# Tuning a minibinder against the peptide chaperone PqqD

The target is PqqD from Roseobacteraceae, a peptide chaperone in pyrroloquinoline quinone biosynthesis: MSADGQPQRLIVTGDMALALPRHVQLRYNKPREMWLLLAPERVLTPDPIAVVVLEKCDGAKSLHDIAVELSETYAAPVERIEADVIDMMQDLADKGFLTRTEAP

The starting design is an 80-residue minibinder: NPPIETPYRVELSREEFLKVSLEVIMNIESAEEVAELLGILFGKRLAKWLRENGMPTDLSEYSVEELKEIFREHVRFLRQ

The two are predicted to dock like this:
């Protein structure tokens, strides 16, 4: 039993559905021609592939399902895409820009 | 151990956050959109600052030009 209340790192897996928290917004910044993840008092610059993945993170699709969709678009093996997607999403989750969604 | 991250997934410093926030806000023409974004980026802090200056805290009461000027002043305050 964990009595100390220390938060645990979210370990991202392919069967998870993720979403941007309500206080996080993905926006394209025209003057700099780049994407921004905006949060209270914070900004991160995601790479273009991470943006494509984040646009598919609707809290219902698993990361595996997203990888399947991407493999049809980019003609790449699902296994490779899924590993890359998990790595990207793990990085963003570690930085506090993603949350796991519970089924309603 | 190999390097973990690429530079394009980098969280901006406080100074860059303020600079980028100004760039984003100043290039929006919709008062509704500016108000929404200010609420996300600065909501609690901005609301407190407006109240302390005797100004309405409901951002929908301002024009886009008023919101942009308010934000410039708030950024000056935050830099102190």
């Amino acid at each position: 039993m964990s009595a100390d209340g220390q938060p645990q790192r979210l370990i991202v897996t392919g069967d998870m559905a993720l979403a941007l928290p309500r206080h996080v917004q993905l926006r394209y910044n025209k003057p700099r021609e780049m994407w921004l993840l905006l949060a209270p008092e914070r900004v991160l610059t995601p790479d273009p592939i991470a943006v494509v993945v984040l646009e598919k993170c609707d809290g219902a699709k698993s990361l595996h399902d997203i990888a399947v969709e991407l493999s049809e678009t980019y003609a790449a093996p699902v296994e490779r895409i899924e590993a890359d997607v998990i790595d990207m999403m793990q990085d963003l989750a570690d930085k506090g820009f993603l949350t796991r969604t519970e089924a309603p | 151990n190999p390097p973990i991250e690429t530079p394009y997934r980098v969280e901006l410093s406080r100074e860059e956050f303020l600079k980028v926030s100004l760039e984003v806000i100043m290039n929006i023409e919709s008062a509704e959109e500016v108000a929404e974004l200010l609420g996300i980026l600065f909501g609690k802090r901005l609301a407190k600052w407006l109240r302390e200056n005797g100004m309405p805290t409901d951002l929908s009461e301002y024009s886009v030009e008023e919101l942009k000027e308010i934000f410039r002043e708030h950024v000056r305050f935050l830099r102190q």

The site centres on the target's strands, including the stretch from Arg42 to Pro46, which pairs with the binder's second strand. On one side lie target Met88, Asp91, Leu92 and Lys95 in a helix, followed by Phe97. On the other, target Gln25, Arg27, Arg32, Leu36 and Leu38 face the binder's first two helices. All structures and binding effects here are computed, not measured in a laboratory.

## 1. E36N

Introduced into the starting design, E36N produces no net change in predicted binding. In the binder's second helix, Glu36 only grazes target Gln25, and asparagine does the same, so there seems little to lose. The change is not kept.

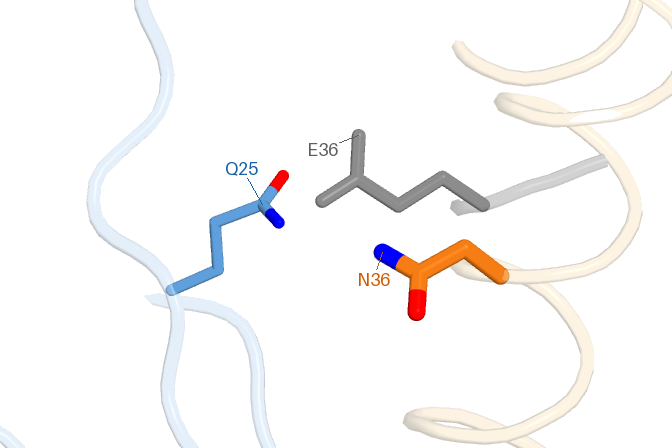
E36N beside target Gln25, with the old side chain gray, the new one orange and target residues blue. Dashes in these pictures mark polar contacts in a single prediction; the description keeps to bonds found in a majority of the models.

## 2. I40Y

The I40Y variant is predicted to lose affinity. Binder Ile40, also in the second helix, rests against target Gln25, whereas the tyrosine variant cannot be placed reliably. The large ring may fit poorly, but there are no dependable contacts to confirm that. Ile40 stays.

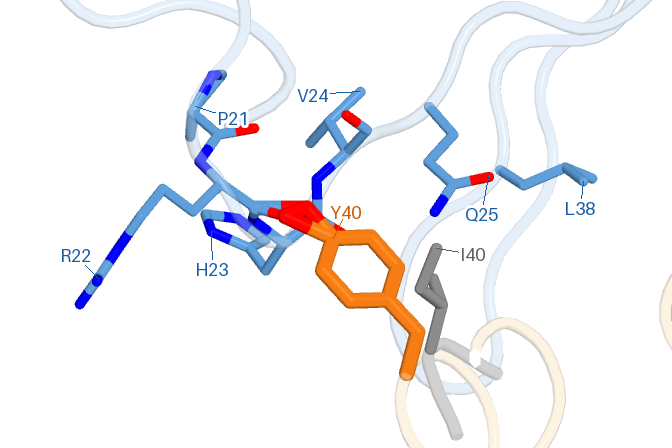
I40Y with target His23, Gln25 and Leu38.

## 3. L12K

If L12K is introduced, binding is expected to stay about the same. Binder Leu12, just past the second strand, pairs its backbone with target Val43 and lies against Val43 and Thr45. Lysine preserves the Val43 contacts and hydrogen-bonds to Thr45, while binder Val10 loses a bond to that threonine. The trade looks even, and Leu12 remains.

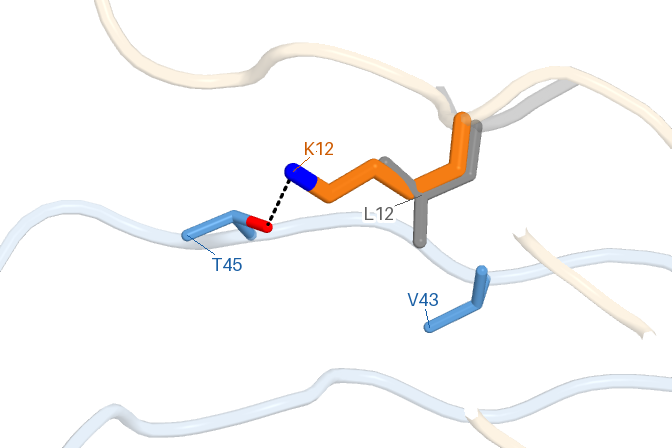
L12K with target Val43 and Thr45.

## 4. I40H

The binder with I40H is predicted to be comparable to the best design so far, still the start. Histidine keeps isoleucine's contact with target Gln25, leans on His23 and hydrogen-bonds to the His23 backbone. This smaller ring is apparently tolerated, but it brings no advantage and is not adopted.

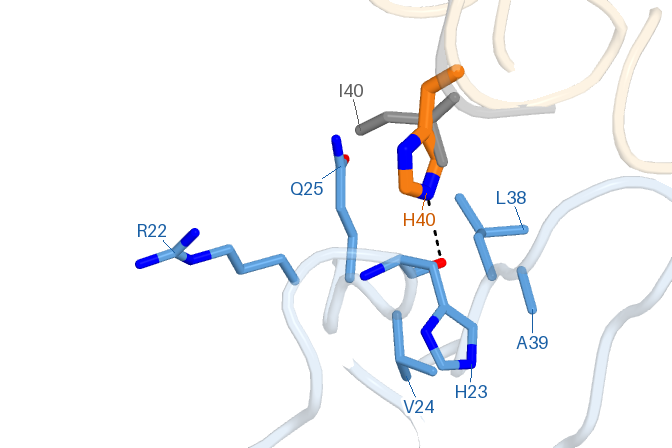
I40H with target His23, Gln25, Leu38 and Ala39.

## 5. R9G

With R9G, predicted affinity rises. In the binder's second strand, Arg9 pairs with the backbone of target Thr45, forms salt bridges with Asp47 and Asp91, touches Met88 and bonds through its backbone to Lys95. Glycine merely brushes target Leu44 through Asp47.

The lost contacts cannot explain a gain, but the neighbour offers a clue: binder Tyr8 shifts from target Asp47 to Asp91. Glycine's small size and backbone freedom may let that ring settle against the target helix. R9G is carried forward.

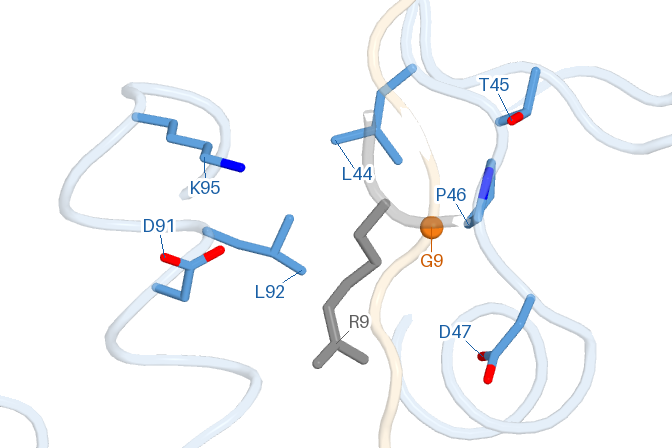
R9G with target Thr45, Asp47, Asp91 and Lys95.

## 6. I4E+V10I

Added to the best design so far, I4E+V10I leaves modelled binding about level. Binder Ile4, in the first strand, has no lasting target contact, while glutamate forms a salt bridge with target Lys95. Binder Ile10 keeps valine's backbone bonds to target Thr45. Binder Glu11 also reaches Lys95, and Tyr8 gains target Leu44 and Leu92. These additions yield no net benefit, so neither change is kept.

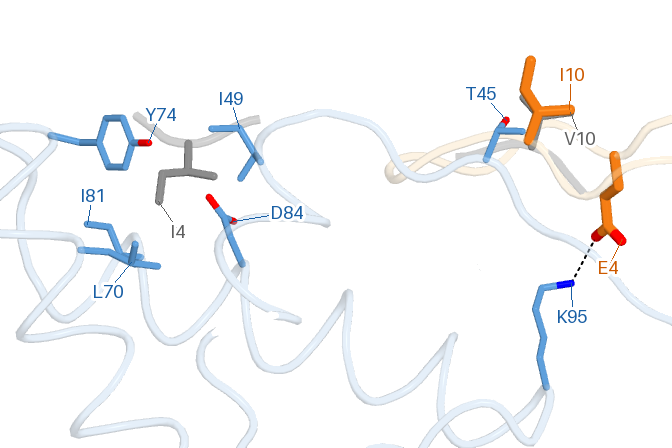
I4E+V10I with target residues including Thr45 and Lys95.

## 7. Y8I+F17D

The Y8I+F17D variant suffers a large loss of predicted affinity. Beforehand, binder Tyr8 sits against target Met88 and Asp91, and Phe17, in the binder's first helix, covers target Glu41, Arg42 and Val43. Afterwards there is no trustworthy bound arrangement. Losing either ring could hurt, as could placing aspartate near Glu41, but the effects cannot be separated. Both changes are dropped.

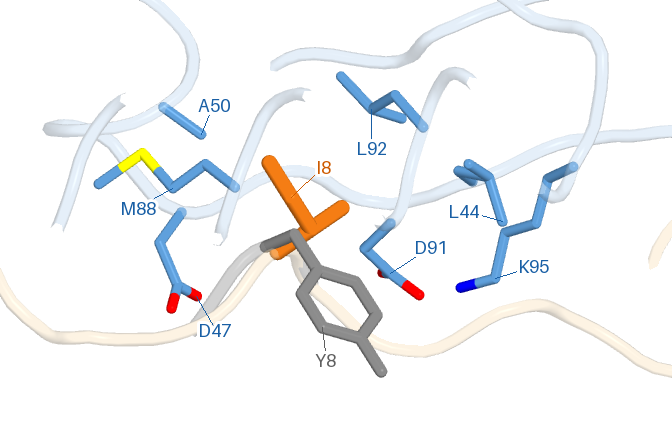
Y8I with target Leu44, Met88, Asp91 and Leu92.

## 8. K19N+F71A

If K19N+F71A is introduced, the prediction is improved binding. Lys19, in the binder's first helix, puts a positive charge near target Arg32, while the neutral asparagine makes no persistent contact. Position 71, in the binder's third helix, has no regular target contact as either residue. Relief of charge repulsion is a plausible explanation, although neither change is tested alone. Both are carried forward.

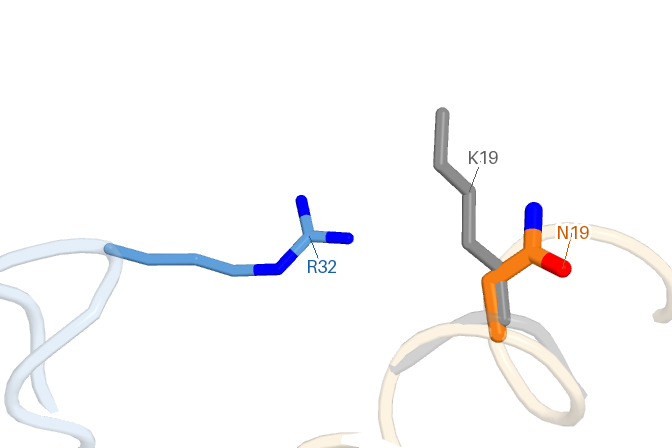
K19N with target Arg32.

## 9. V10H+I40T

The binder with V10H+I40T is predicted to be weaker than the best design so far. His10 retains the backbone bonds to target Thr45. Binder Ile40 here lies across target His23, Gln25 and Ala39, whereas threonine engages only Gln25, with an added hydrogen bond. Reduced packing may be the cost, despite a new contact between binder Asn27 and target Pro31, but histidine may also suit the strand less well than valine. Neither is kept.

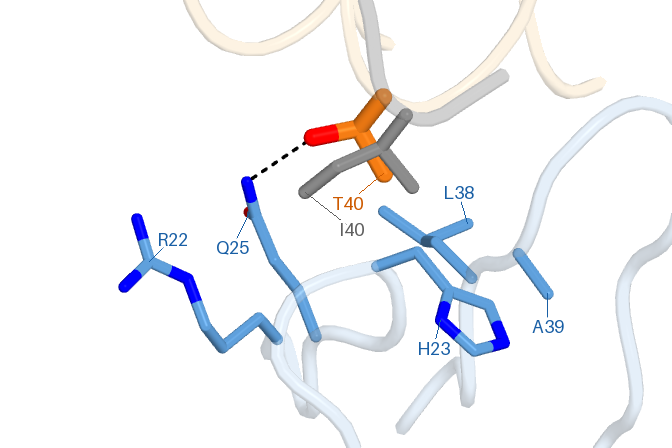
I40T with target His23, Gln25 and Ala39.

## 10. V24Y

With V24Y, computed affinity stays about where it was. Val24, in the binder's first helix, skims target Arg27, Asn29 and Leu36, and tyrosine presses more firmly on Asn29 and Leu36. However, binder Val20 loses Leu36, and the salt bridge to Arg27 passes from binder Glu33 to Glu36. The contacts seem mostly redistributed, and Val24 stays.

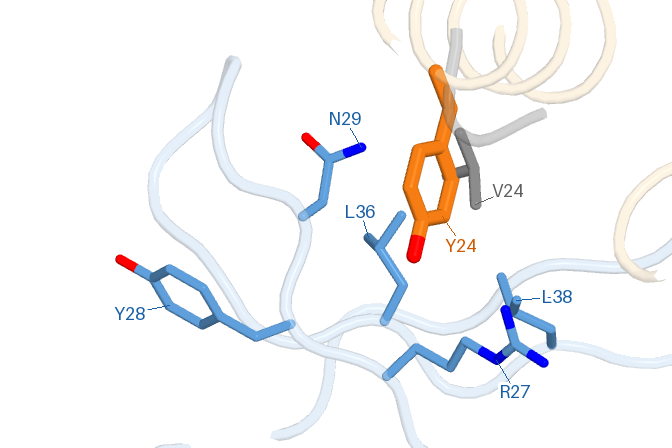
V24Y with target Arg27, Asn29 and Leu36.

## 11. E11I

Introduced into the best design so far, E11I produces a large gain in predicted binding. Glu11, in the binder's second strand, forms a salt bridge with target Arg42. Isoleucine gives that up to nestle against target Leu44, Lys95 and Phe97. Covering this largely nonpolar patch is probably worth more than an ion pair competing with water, and a beta-branched side chain also suits a strand. E11I is carried forward.

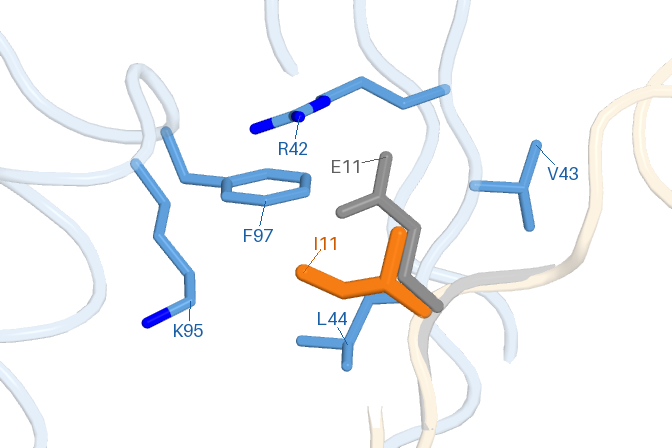
E11I with target Arg42, Leu44, Lys95 and Phe97.

## 12. G9N

The G9N variant loses modelled affinity. Where binder Gly9 makes only glancing contact, asparagine restores backbone pairing with target Thr45 and hydrogen-bonds to Asp47 and Lys95. Meanwhile, binder Tyr8 leaves target Leu44 and Met88, loses its backbone bond with Asp47 and lies along Thr45 to Asp47 instead. As with arginine, better contacts at position 9 appear to come at Tyr8's expense. Gly9 stays.

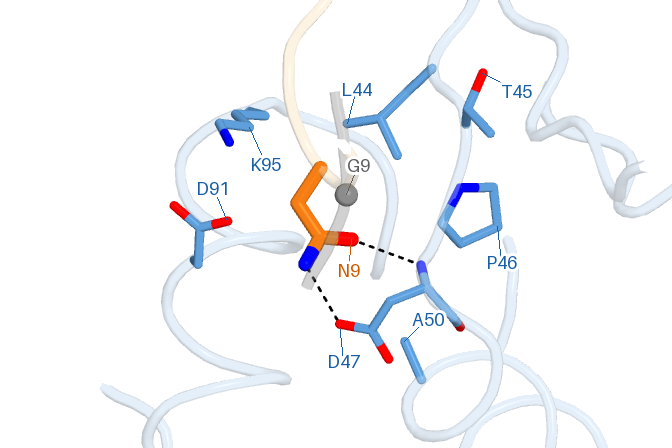
G9N with target Thr45, Asp47 and Lys95.

## 13. I40L

If I40L is introduced, no real change in binding is expected. Leucine keeps isoleucine's contacts with target His23, Leu38 and Ala39 but loses Gln25. A similar nonpolar volume seems to serve equally well, and Ile40 is retained.

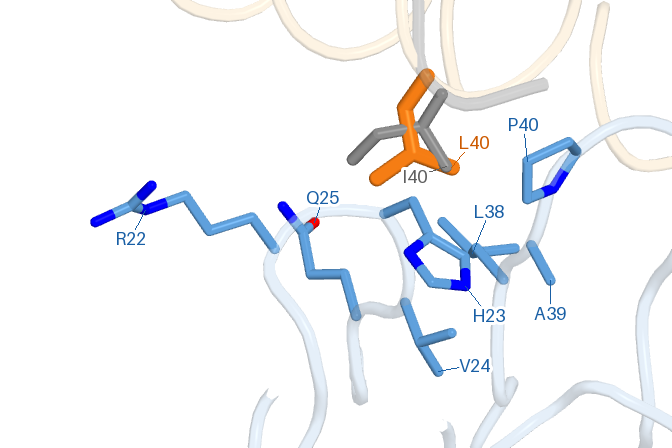
I40L with target His23, Gln25, Leu38 and Ala39.

## 14. F17W+R45K

The binder with F17W+R45K is computed to be weaker than the best design so far. Tryptophan keeps phenylalanine's contacts, adds target Pro40 and hydrogen-bonds to the backbones of Ala39 and Arg42. In the binder's second helix, Lys45 preserves arginine's salt bridge with target Glu41 but not its packing.

Although some contacts form elsewhere, binder Leu41 loses its backbone bond to target Glu41, and binder Ile40 loses target Ala39. Either change might unseat the second helix from this target loop. Both are dropped.

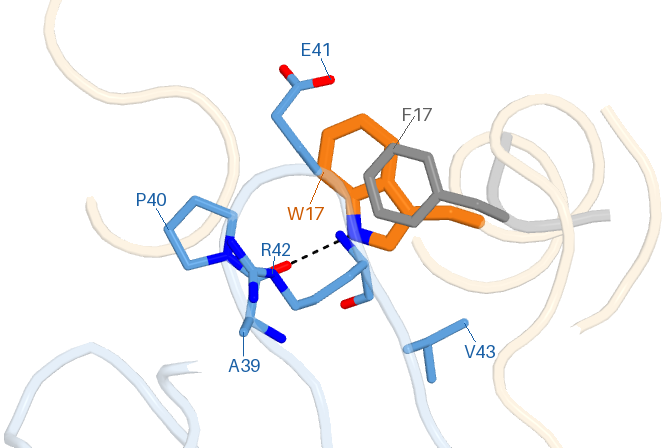
F17W with target Ala39 through Val43.

## 15. I4N+V10R

With I4N+V10R, predicted affinity falls. Binder Asn4 loses isoleucine's faint contact with target Lys95, while Arg10 keeps the backbone bonds to target Thr45. Binder Thr6 gains a hydrogen bond to target Asp91, but Tyr8 comes off target Leu44. That lost packing may matter, though the contacts do not show which change is responsible. Neither is kept.

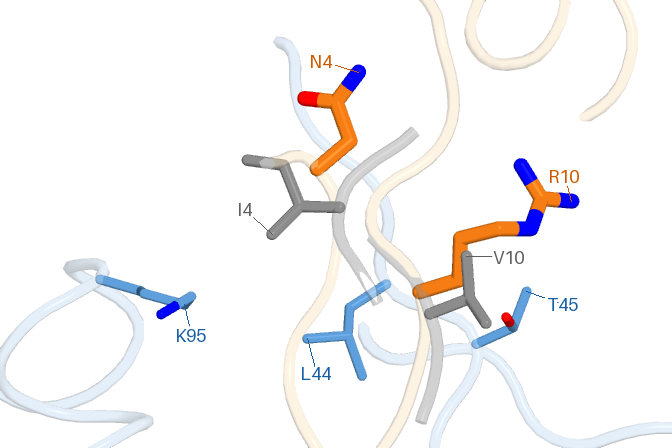
I4N+V10R with target Leu44, Thr45 and Lys95.

## 16. E23D

Introduced into the best design so far, E23D makes no net difference to predicted binding. From the binder's first helix, either acid lies against target Arg32 and forms a salt bridge with it. Binder Val20 loses its Arg32 contact at no apparent cost. Glu23 stays.

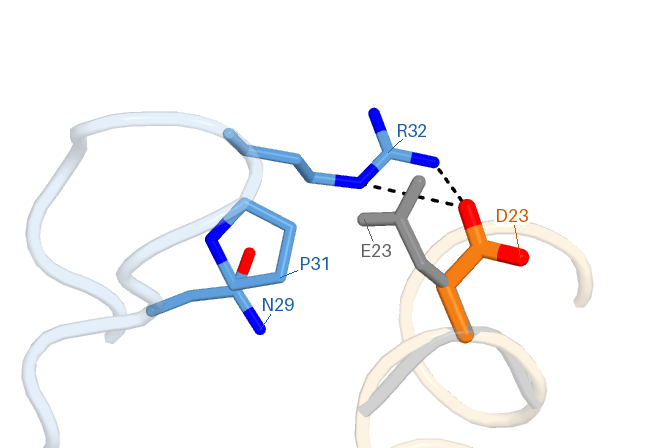
E23D with target Asn29, Pro31 and Arg32.

## The best design and what the target wants

The best design overall carries R9G+E11I+K19N+F71A and is predicted to bind far better than the start, with a confidently modelled interface: NPPIETPYGVILSREEFLNVSLEVIMNIESAEEVAELLGILFGKRLAKWLRENGMPTDLSEYSVEELKEIAREHVRFLRQ

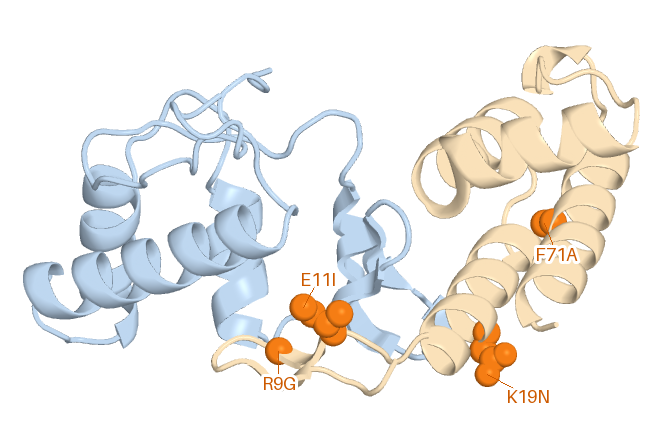
The whole final complex, with the target pale blue, the binder pale orange and side chains that differ from the start as orange spheres.

The predictions favor a binder whose backbone at positions 8, 10 and 12 pairs with target Asp47, Thr45 and Val43. Along that stretch, the clearest preference is for nonpolar isoleucine at 11, against target Leu44, Lys95 and Phe97. Glycine is preferred at 9, probably because it lets Tyr8 reach target Leu44, Met88, Asp91 and Leu92. Valine or isoleucine suits position 10, where histidine and arginine appear only in pairs predicted to be weaker.

In the binder's helices, the favored design has Phe17 over target Glu41 to Val43, Leu41 and Arg45 holding target Glu41, and an acid at 23 facing target Arg32. Binder position 40 accepts isoleucine, leucine or histidine, but tyrosine fares worse.

The predictions also argue against arginine or asparagine at 9, against removing the rings at 8 and 17 together and, less certainly, against a positive charge near target Arg32. Extra hydrogen bonds and salt bridges are no guarantee of predicted improvement, so check what each change does to the packing of its neighbours.